The surface this nanobody covered on its target, the putative plasmid stabilization protein ParE from Gammaproteobacteria, was largely helical, with strand and loop residues alongside. It offered a mixture of aromatic, aliphatic, polar and positively charged side chains.

The target sequence was: MAAAKAKFTLSARADLAEIKCYSLEQWGPLQAKSYLHTIKQATELLAEQPRLGKARPDIKINAYSFPVKSHVIYYLAYPEYITVFAVLGESMLPKPHLETRLTN

The starting nanobody was: QVQLQESGGGLVAAGGSLRLSCAASGNTSGIIIMGWYRQAPGKERELVASINSGGDTNYADSVKGRFTISRDNAKNTVYLAMASLKPEDTAVYYCAALTAVDTDGNGFGVKFYLYWGQGTQVTVSS

This is the structural model for those sequences.
């Protein structure tokens, strides 16, 4: 059985770093670690079952979103892997933040 | 733990209709997505339709416009209304439920579990 992979763009890695820094400041290291682990576990699940997310053809034909706690994971689905291109707060407007990421 | 009980499969002529049901029981409060997958002989299991707790639906391209997923939150039950059935829809249909479970008591740690039903056969004769 081939292992499905979640790949991350530079922008998505920056999003995760920002979430880590904010979480450390707000809740401390144990809670921040648990929260980041939850987000990364969700990306692994989505790599294996990409259609668990909501289809986002308004963004791109193979784009999906999946909410995790206070954040939404945005990813592109490919046959053998997914590419996470954003992890944004649930109250953020997605379209302005996402259009430039898919051109980079 | 979640248990999924499917019903409604059977034999139907092409152009016909069926309605599948899947009732969830057990620790159902953590369910965030329910849906249907199918597997034809010699093929991989594929998504047919899913519905999340917010009511967002997702459909395979091959069933759009013919199949409708719905849910009854009071009964923890999802339904798949299948219309205009084709021989290509012949498969074992599996109910699936994704749960998110709090692992550390404070809501930061969550574990995801995906549960499957036993499957119900749908056969569409030409």
């Amino acid at each position: 059985m081939a292992a499905a992979k979640a790949k991350f763009t530079l922008s998505a890695r920056a999003d995760l770093a920002e979430i880590k820094c904010y979480s450390l400041e707000q809740w401390g290291p144990l809670q921040a670690k648990s929260y980041l682990h939850t987000i990364k576990q969700a990306t692994e699940l989505l790599a294996e079952q990409p259609r668990l997310g909501k289809a986002r053809p308004d963004i791109k034909i193979n784009a999906y979103s999946f909410p995790v706690k206070s954040h939404v994971i945005y990813y592109l689905a490919y046959p053998e892997y997914i590419t996470v291109f954003a992890v944004l707060g649930e109250s953020m407007l997605p379209k302005p933040h996402l259009e430039t990421r898919l051109t980079n | 733990q979640v248990q999924l009980q499917e019903s409604g499969g059977g034999l139907v002529a092409a152009g016909g209709s069926l309605r599948l049901s899947c009732a969830a029981s057990g620790n159902t409060s953590g369910i965030i997505i329910m849906g249907w997958y199918r597997q034809a002989p010699g093929k991989e299991r594929e998504l047919v339709a899913s519905i999340n707790s917010g009511g967002d639906t997702n459909y395979a391209d091959s069933v759009k416009g013919r199949f409708t997923i719905s849910r009854d939150n009071a009964k923890n039950t999802v339904y798949l209304a299948m219309a205009s059935l084709k021989p290509e829809d012949t498969a074992v249909y599996y109910c699936a439920a994704l749960t998110a479970v709090d692992t550390d008591g404070n809501g930061f740690g969550v574990k995801f579990y995906l549960y499957w039903g036993q499957g119900t056969q749908v056969t569409v004769s030409s």

Every structure and binding effect described here was predicted by computer, and none was measured in a laboratory. Residues were numbered sequentially along each chain, not by an antibody scheme. Each round altered the incumbent, the best design up to that point, and was judged against it.

The first round changed the binder's isoleucine 32 to tyrosine and valine 110 to glycine. Ile32, in CDR1, had grazed ParE's Phe66. Val110, in CDR3, had rested against target Thr38 and Lys69, its backbone hydrogen-bonded to Thr38 and Gln41. The predicted effect was strongly negative, and no reliable complex emerged. Glycine may have loosened the loop, or tyrosine may have crowded the interface.

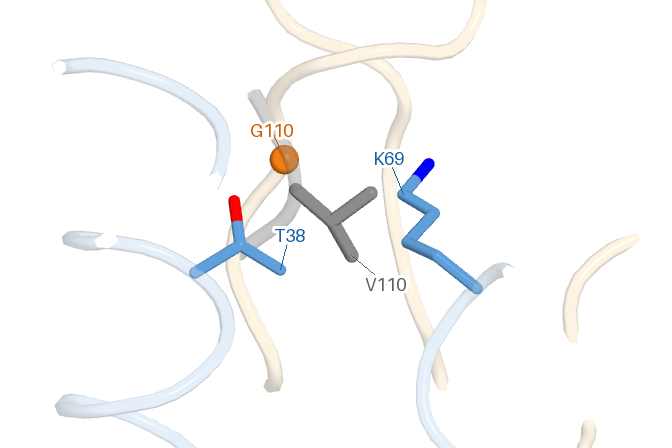
Valine 110 to glycine near target Thr38 and Lys69, with the old side chain in gray, the new residue in orange and the target in blue. Only one of the repeated predictions is pictured each time, with dashes for its possible hydrogen bonds; the text follows the consensus of the predictions, so the two can differ.

Next came phenylalanine 112 to lysine, in CDR3, where the ring had lain against the target's Ala42, Leu45 and Phe66. This had a large negative predicted effect. The binder could not be placed with confidence, probably because a charged amine is costly to bury in a nonpolar patch.

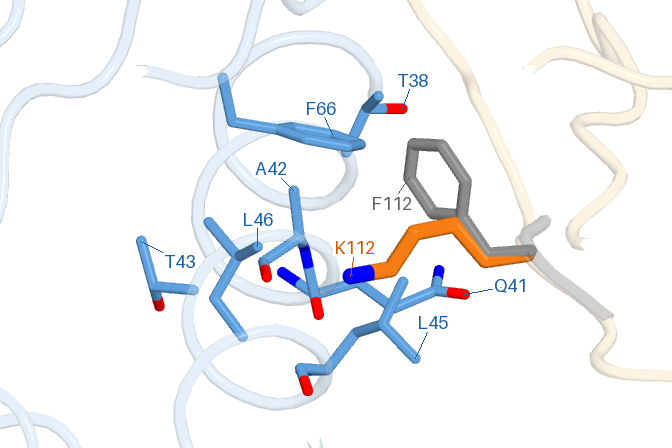
Phenylalanine 112 to lysine, overlaid on the earlier pose, near target Ala42, Leu45 and Phe66.

Round three paired aspartate 56 to glutamine, in CDR2, with asparagine 106 to aspartate, in CDR3. Asp56 had leaned on ParE's Lys54 and formed a salt bridge with it, while Asn106 had brushed target Gln31. Together their predicted effect was sharply negative, leaving no dependable pose. Losing the charge pair was a plausible cause, though the new aspartate might also have mattered.

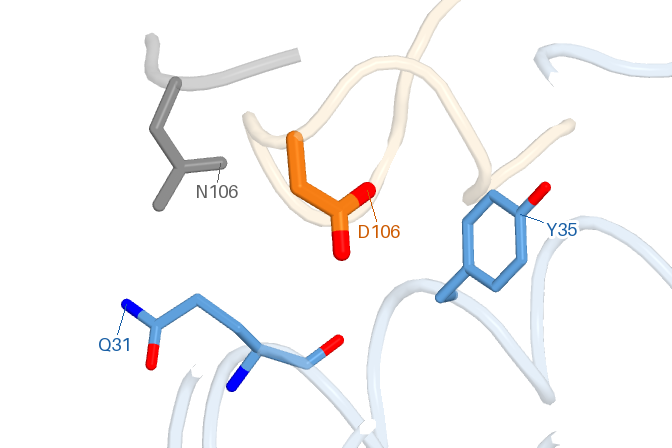
Asparagine 106 to aspartate, overlaid on the earlier pose, beside target Gln31 and Tyr35.

In round four, the replacement was phenylalanine 108 to leucine. This CDR3 residue had nestled against target Trp27, Gln31 and Tyr35, with a backbone hydrogen bond to Thr38. The predicted effect was negative. Leucine still reached Trp27 and Gln31 but lost Tyr35 and the Thr38 bond, and the binder's Val110 lost its bond to Gln41. A smaller, nonaromatic side chain apparently filled the site only partly.

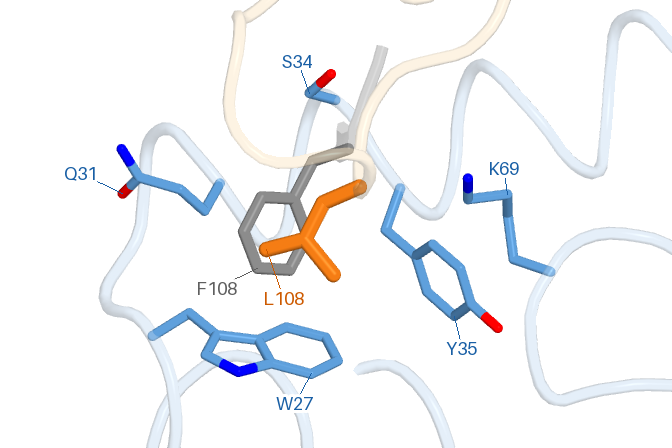
Phenylalanine 108 to leucine among target Trp27, Gln31 and Tyr35.

Round five took serine 50 to lysine, at a CDR2 position that had only skimmed ParE's Arg51. The result was a heavily negative predicted effect, with no trustworthy binding mode. A long, positive side chain may have been both cramped and repelled beside the arginine.

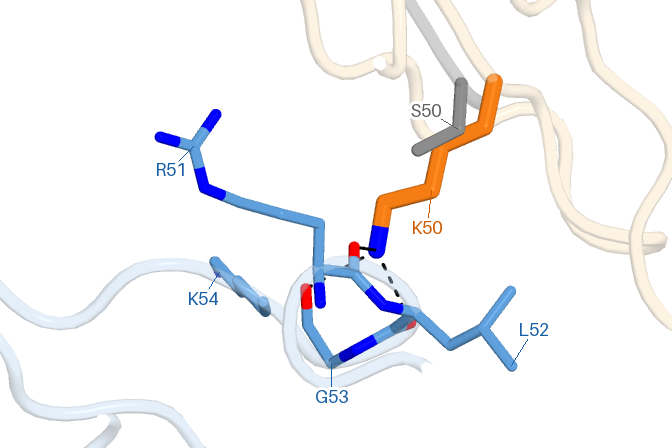
Serine 50 to lysine near target Arg51, Leu52, Gly53 and Lys54.

The sixth round combined asparagine 58 to tryptophan with glycine 109 to glutamine. Asn58, in CDR2, had hydrogen-bonded to target Arg51 and to the backbone of Arg51 and Gly53. Gly109, in CDR3, had lightly touched target Ser34 and Thr38. Their predicted effect was strongly negative, and the complex became uncertain. Tryptophan probably could not reproduce the amide's bonds, but adding a side chain at 109 could also have interfered.

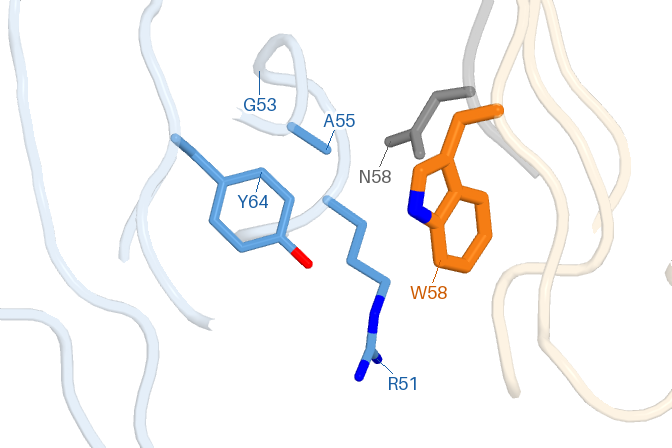
Asparagine 58 to tryptophan near target Arg51, Gly53 and Tyr64.

Round seven changed tyrosine 113 to proline, at a CDR3 position with no lasting target contact. The predicted effect was positive, and this variant became the incumbent. Proline made no steady contact either. Elsewhere, the binder's Tyr37 settled against target Gln49 and its Phe112 against Thr38, while hydrogen bonds from its Asp104 to Ser34 and its Val110 to Gln41 disappeared. Proline restricts the backbone, so it may have steadied the loop next to Phe112.

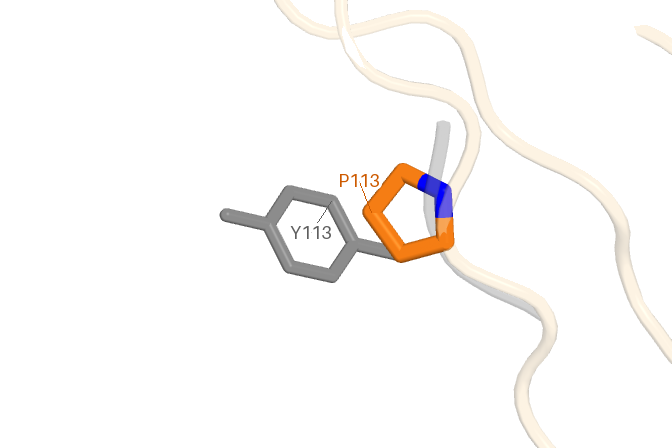
Tyrosine 113 to proline, with no target residue near enough to draw.

With Pro113 in place, round eight changed phenylalanine 112 to valine. The ring had been touching target Thr38, Ala42, Leu45, Phe66 and Val68. A large negative predicted effect followed, without a credible pose. Valine is nonpolar, but was presumably too short to span this patch.

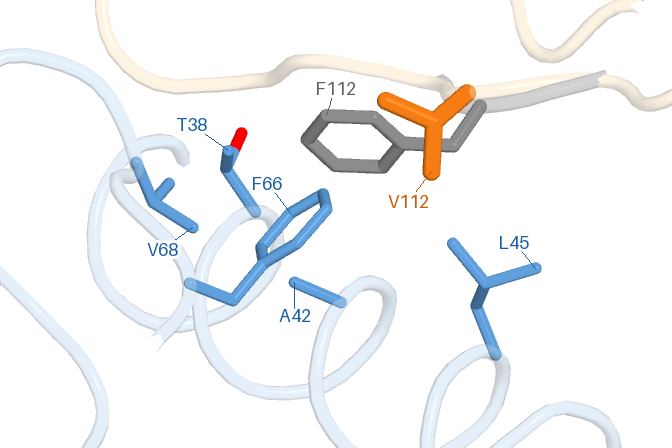
Phenylalanine 112 to valine, overlaid on the earlier pose, near target Ala42, Leu45, Phe66 and Val68.

Round nine turned phenylalanine 108 to glycine, where the binder had met ParE's Trp27, Gln31 and Tyr35 and bonded to Thr38. The predicted effect was severely negative, and the binder found no reliable placement. Glycine likely gave up even the packing that leucine had kept, while making the loop more flexible.

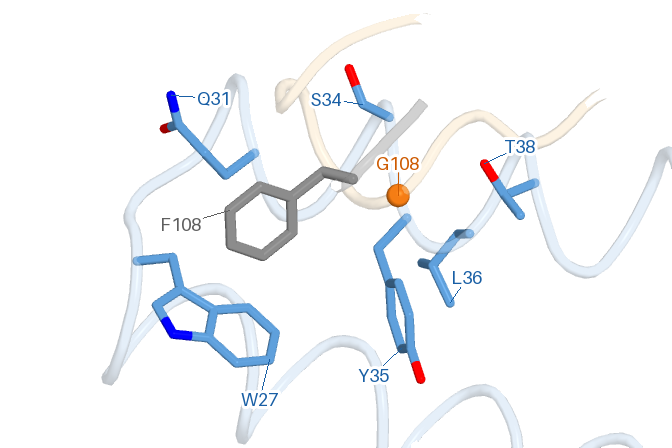
Phenylalanine 108 to glycine, overlaid on the earlier pose, near target Trp27, Gln31, Tyr35 and Thr38.

The tenth round tried phenylalanine 112 to isoleucine, again over the target patch around Leu45 and Phe66. Here the predicted effect was strongly negative, with no convincing complex. Isoleucine is very hydrophobic, which suggested that the site needed the reach and flat shape of a ring as well.

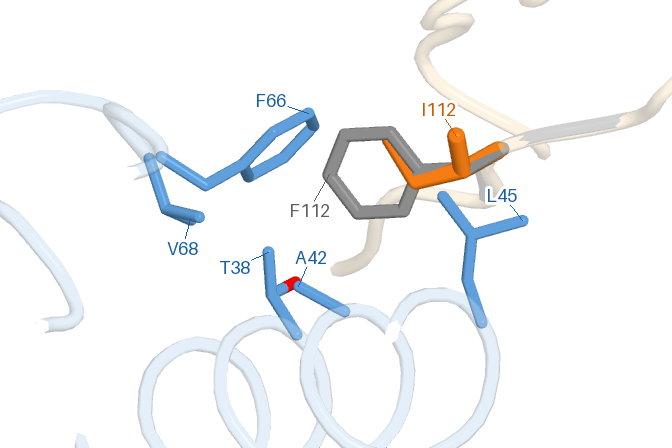
Phenylalanine 112 to isoleucine, overlaid on the earlier pose, near target Ala42, Leu45, Phe66 and Val68.

Round eleven changed serine 53 to asparagine, at a CDR2 position that had made no persistent contact with ParE. Its predicted effect was positive, so Asn53 joined Pro113 in the incumbent. The asparagine did not engage the target either, and the contacts did not explain the gain.

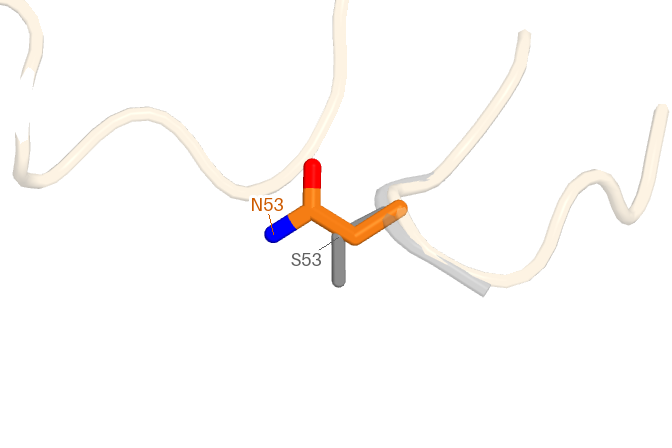
Serine 53 to asparagine, with no target residue close enough to show.

In round twelve came leucine 98 to glycine. This CDR3 leucine had pressed against target Leu45 and Phe66, partners it shared with the binder's Phe112. The predicted effect was negative by a wide margin, and no pose could be trusted. Removing the side chain probably opened a gap in that hydrophobic cluster.

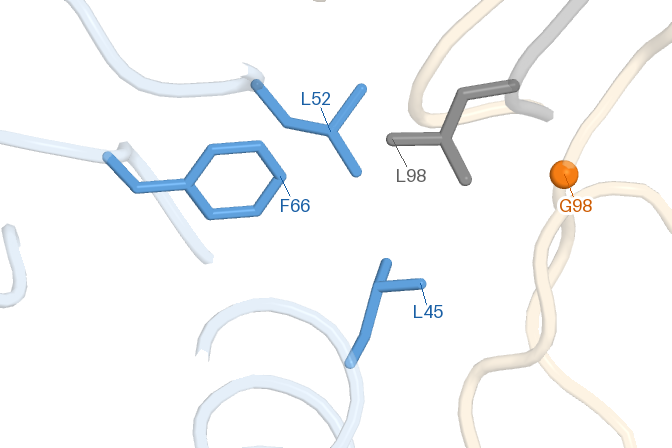
Leucine 98 to glycine near target Leu45, Leu52 and Phe66.

Round thirteen changed phenylalanine 108 to alanine, opposite ParE's Trp27, Gln31 and Tyr35. This produced a strongly negative predicted effect and no dependable complex. Since alanine is less flexible than glycine yet also fared badly, the missing bulk seemed the better explanation for both, consistent with leucine's milder loss.

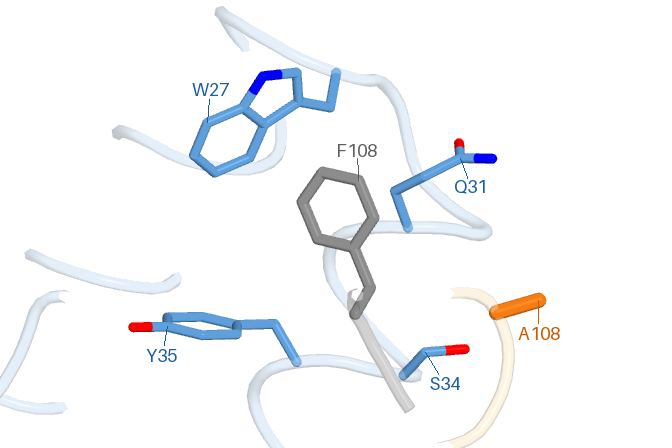
Phenylalanine 108 to alanine, overlaid on the earlier pose, near target Trp27, Gln31 and Tyr35.

Round fourteen took tyrosine 59 to phenylalanine, in CDR2, where the backbone had hydrogen-bonded to target Arg51. The predicted effect was essentially neutral, and the incumbent kept its tyrosine. Phenylalanine made the same bond, presumably because a backbone contact had no need of the side chain's hydroxyl.

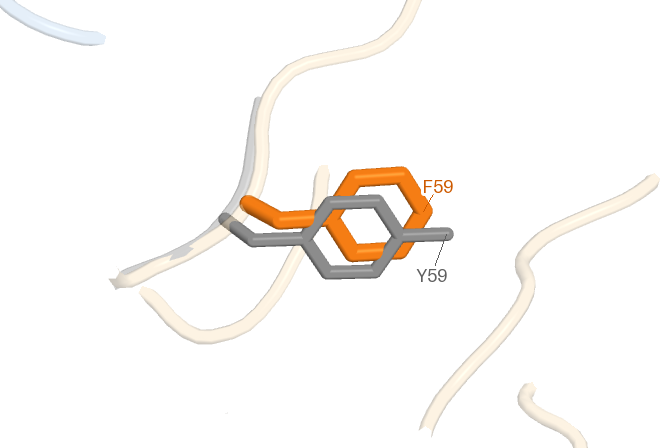
Tyrosine 59 to phenylalanine, with no target residue near enough to draw.

The fifteenth round joined isoleucine 32 to leucine with glycine 54 to aspartate. The binder's Ile32 by then sat against target Phe66, whereas Gly54, in CDR2, had no stable contact. For the pair, the predicted effect was sharply negative, with the binder's position left uncertain. Leucine's different branching may have fitted Phe66 poorly, or aspartate may have strained CDR2; the two could not be separated.

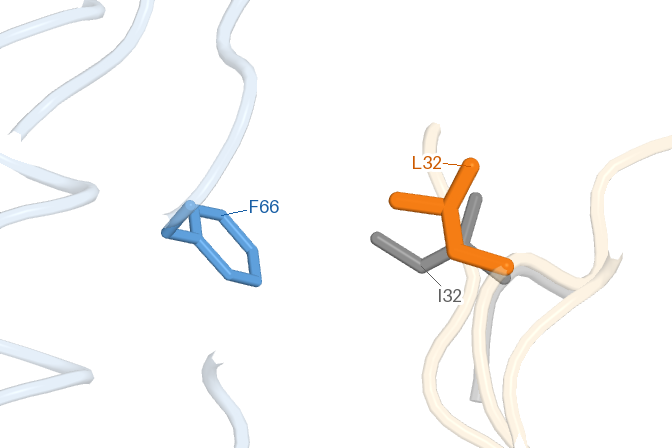
Isoleucine 32 to leucine beside target Phe66.

Round sixteen changed serine 50 to proline and glycine 107 to proline. Ser50 had grazed target Arg51 and Leu52, and Gly107, in CDR3, had made a backbone hydrogen bond to target Lys69. The predicted effect was positive, and both replacements entered the incumbent.

Each proline kept its predecessor's contacts, and the differences lay elsewhere. The binder's Asp102 gained a salt bridge with Lys69, and its Val48 backbone and Asn58 gained hydrogen bonds to Arg51, the latter a bond also seen at the start. Meanwhile Asn58 let go of target Gly53, and binder Leu114 left Gln49. A stiffer backbone may have positioned nearby polar groups better, though neither proline could be credited alone.

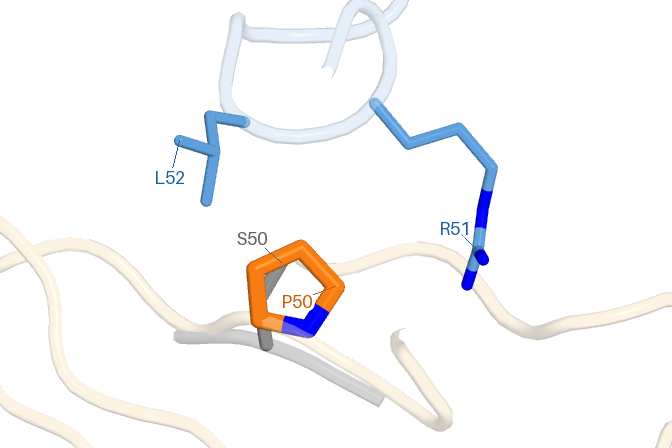
Serine 50 to proline beside target Arg51 and Leu52.

Round seventeen changed aspartate 56 to glutamine on its own, at the binder's salt bridge with target Lys54. The predicted effect was large and negative. Glutamine still lay against the lysine, and the binder's Asn58 regained its bond to the Gly53 backbone, but the salt bridge was gone. That pointed to charge as the important feature, and suggested this replacement could have accounted for much of the loss in round three.

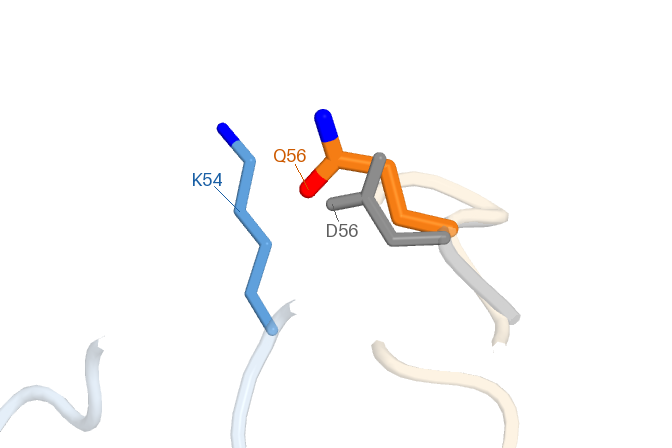
Aspartate 56 to glutamine beside target Lys54.

Round eighteen changed proline 50 to threonine, where the binder had made only glancing contact with target Arg51 and Leu52. The predicted effect proved strongly negative, with no reliable pose, so proline stayed. With serine and proline accommodated but lysine and threonine not, the position seemed to have little room for a long or branched side chain.

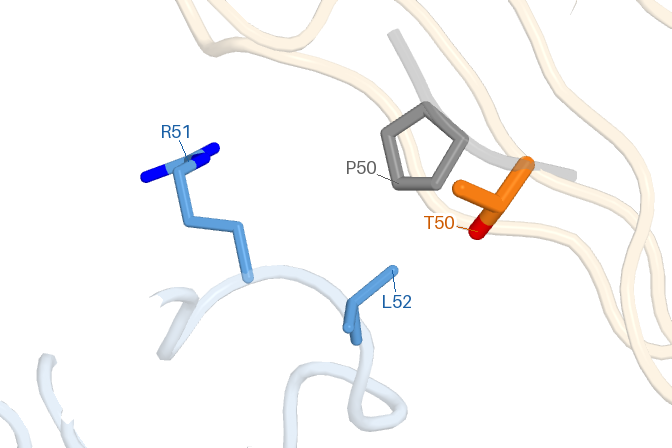
Proline 50 to threonine beside target Arg51 and Leu52.

The best design overall was therefore the incumbent from round sixteen, predicted to be far better than the starting nanobody. It carried serine 50 to proline, serine 53 to asparagine, glycine 107 to proline and tyrosine 113 to proline, and its interface was modelled with confidence.

Its sequence was: QVQLQESGGGLVAAGGSLRLSCAASGNTSGIIIMGWYRQAPGKERELVAPINNGGDTNYADSVKGRFTISRDNAKNTVYLAMASLKPEDTAVYYCAALTAVDTDGNPFGVKFPLYWGQGTQVTVSS

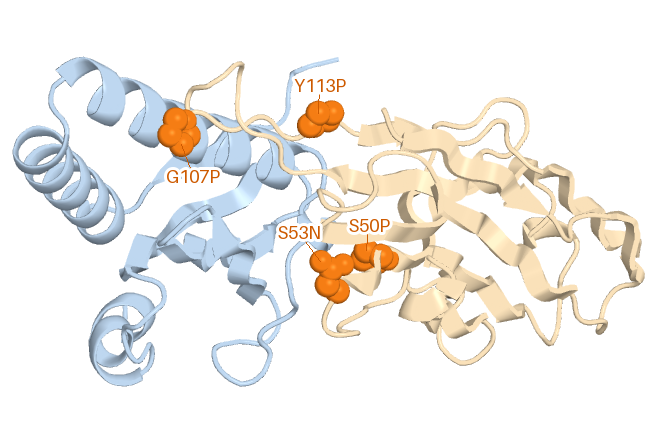
The whole final complex, with the target pale blue, the binder pale orange and the side chains that differ from the start as orange spheres.

So what did ParE want from a binder? The predictions favored large hydrophobic side chains in CDR3: phenylalanine at 112 over target Ala42, Leu45, Phe66 and Val68, leucine at 98 beside it, and phenylalanine at 108 against target Trp27 and Gln31. Every smaller side chain tried at these positions was disfavored, as was lysine at 112. The binder's Ile32 and Val110 added packing, although they were only ever replaced alongside other residues.

Around that core, the predictions favored polar partners for the target's positive charges: aspartate at 56 for Lys54, where a neutral amide did not suffice, and, on less direct evidence, Asn58 for Arg51 and Asp102 for Lys69. They favored a compact residue at binder position 50, with lysine and threonine to be avoided. Finally, they favored keeping the main contact side chains while adjusting their surroundings, through proline at 113, asparagine at 53, and prolines at 50 and 107 together.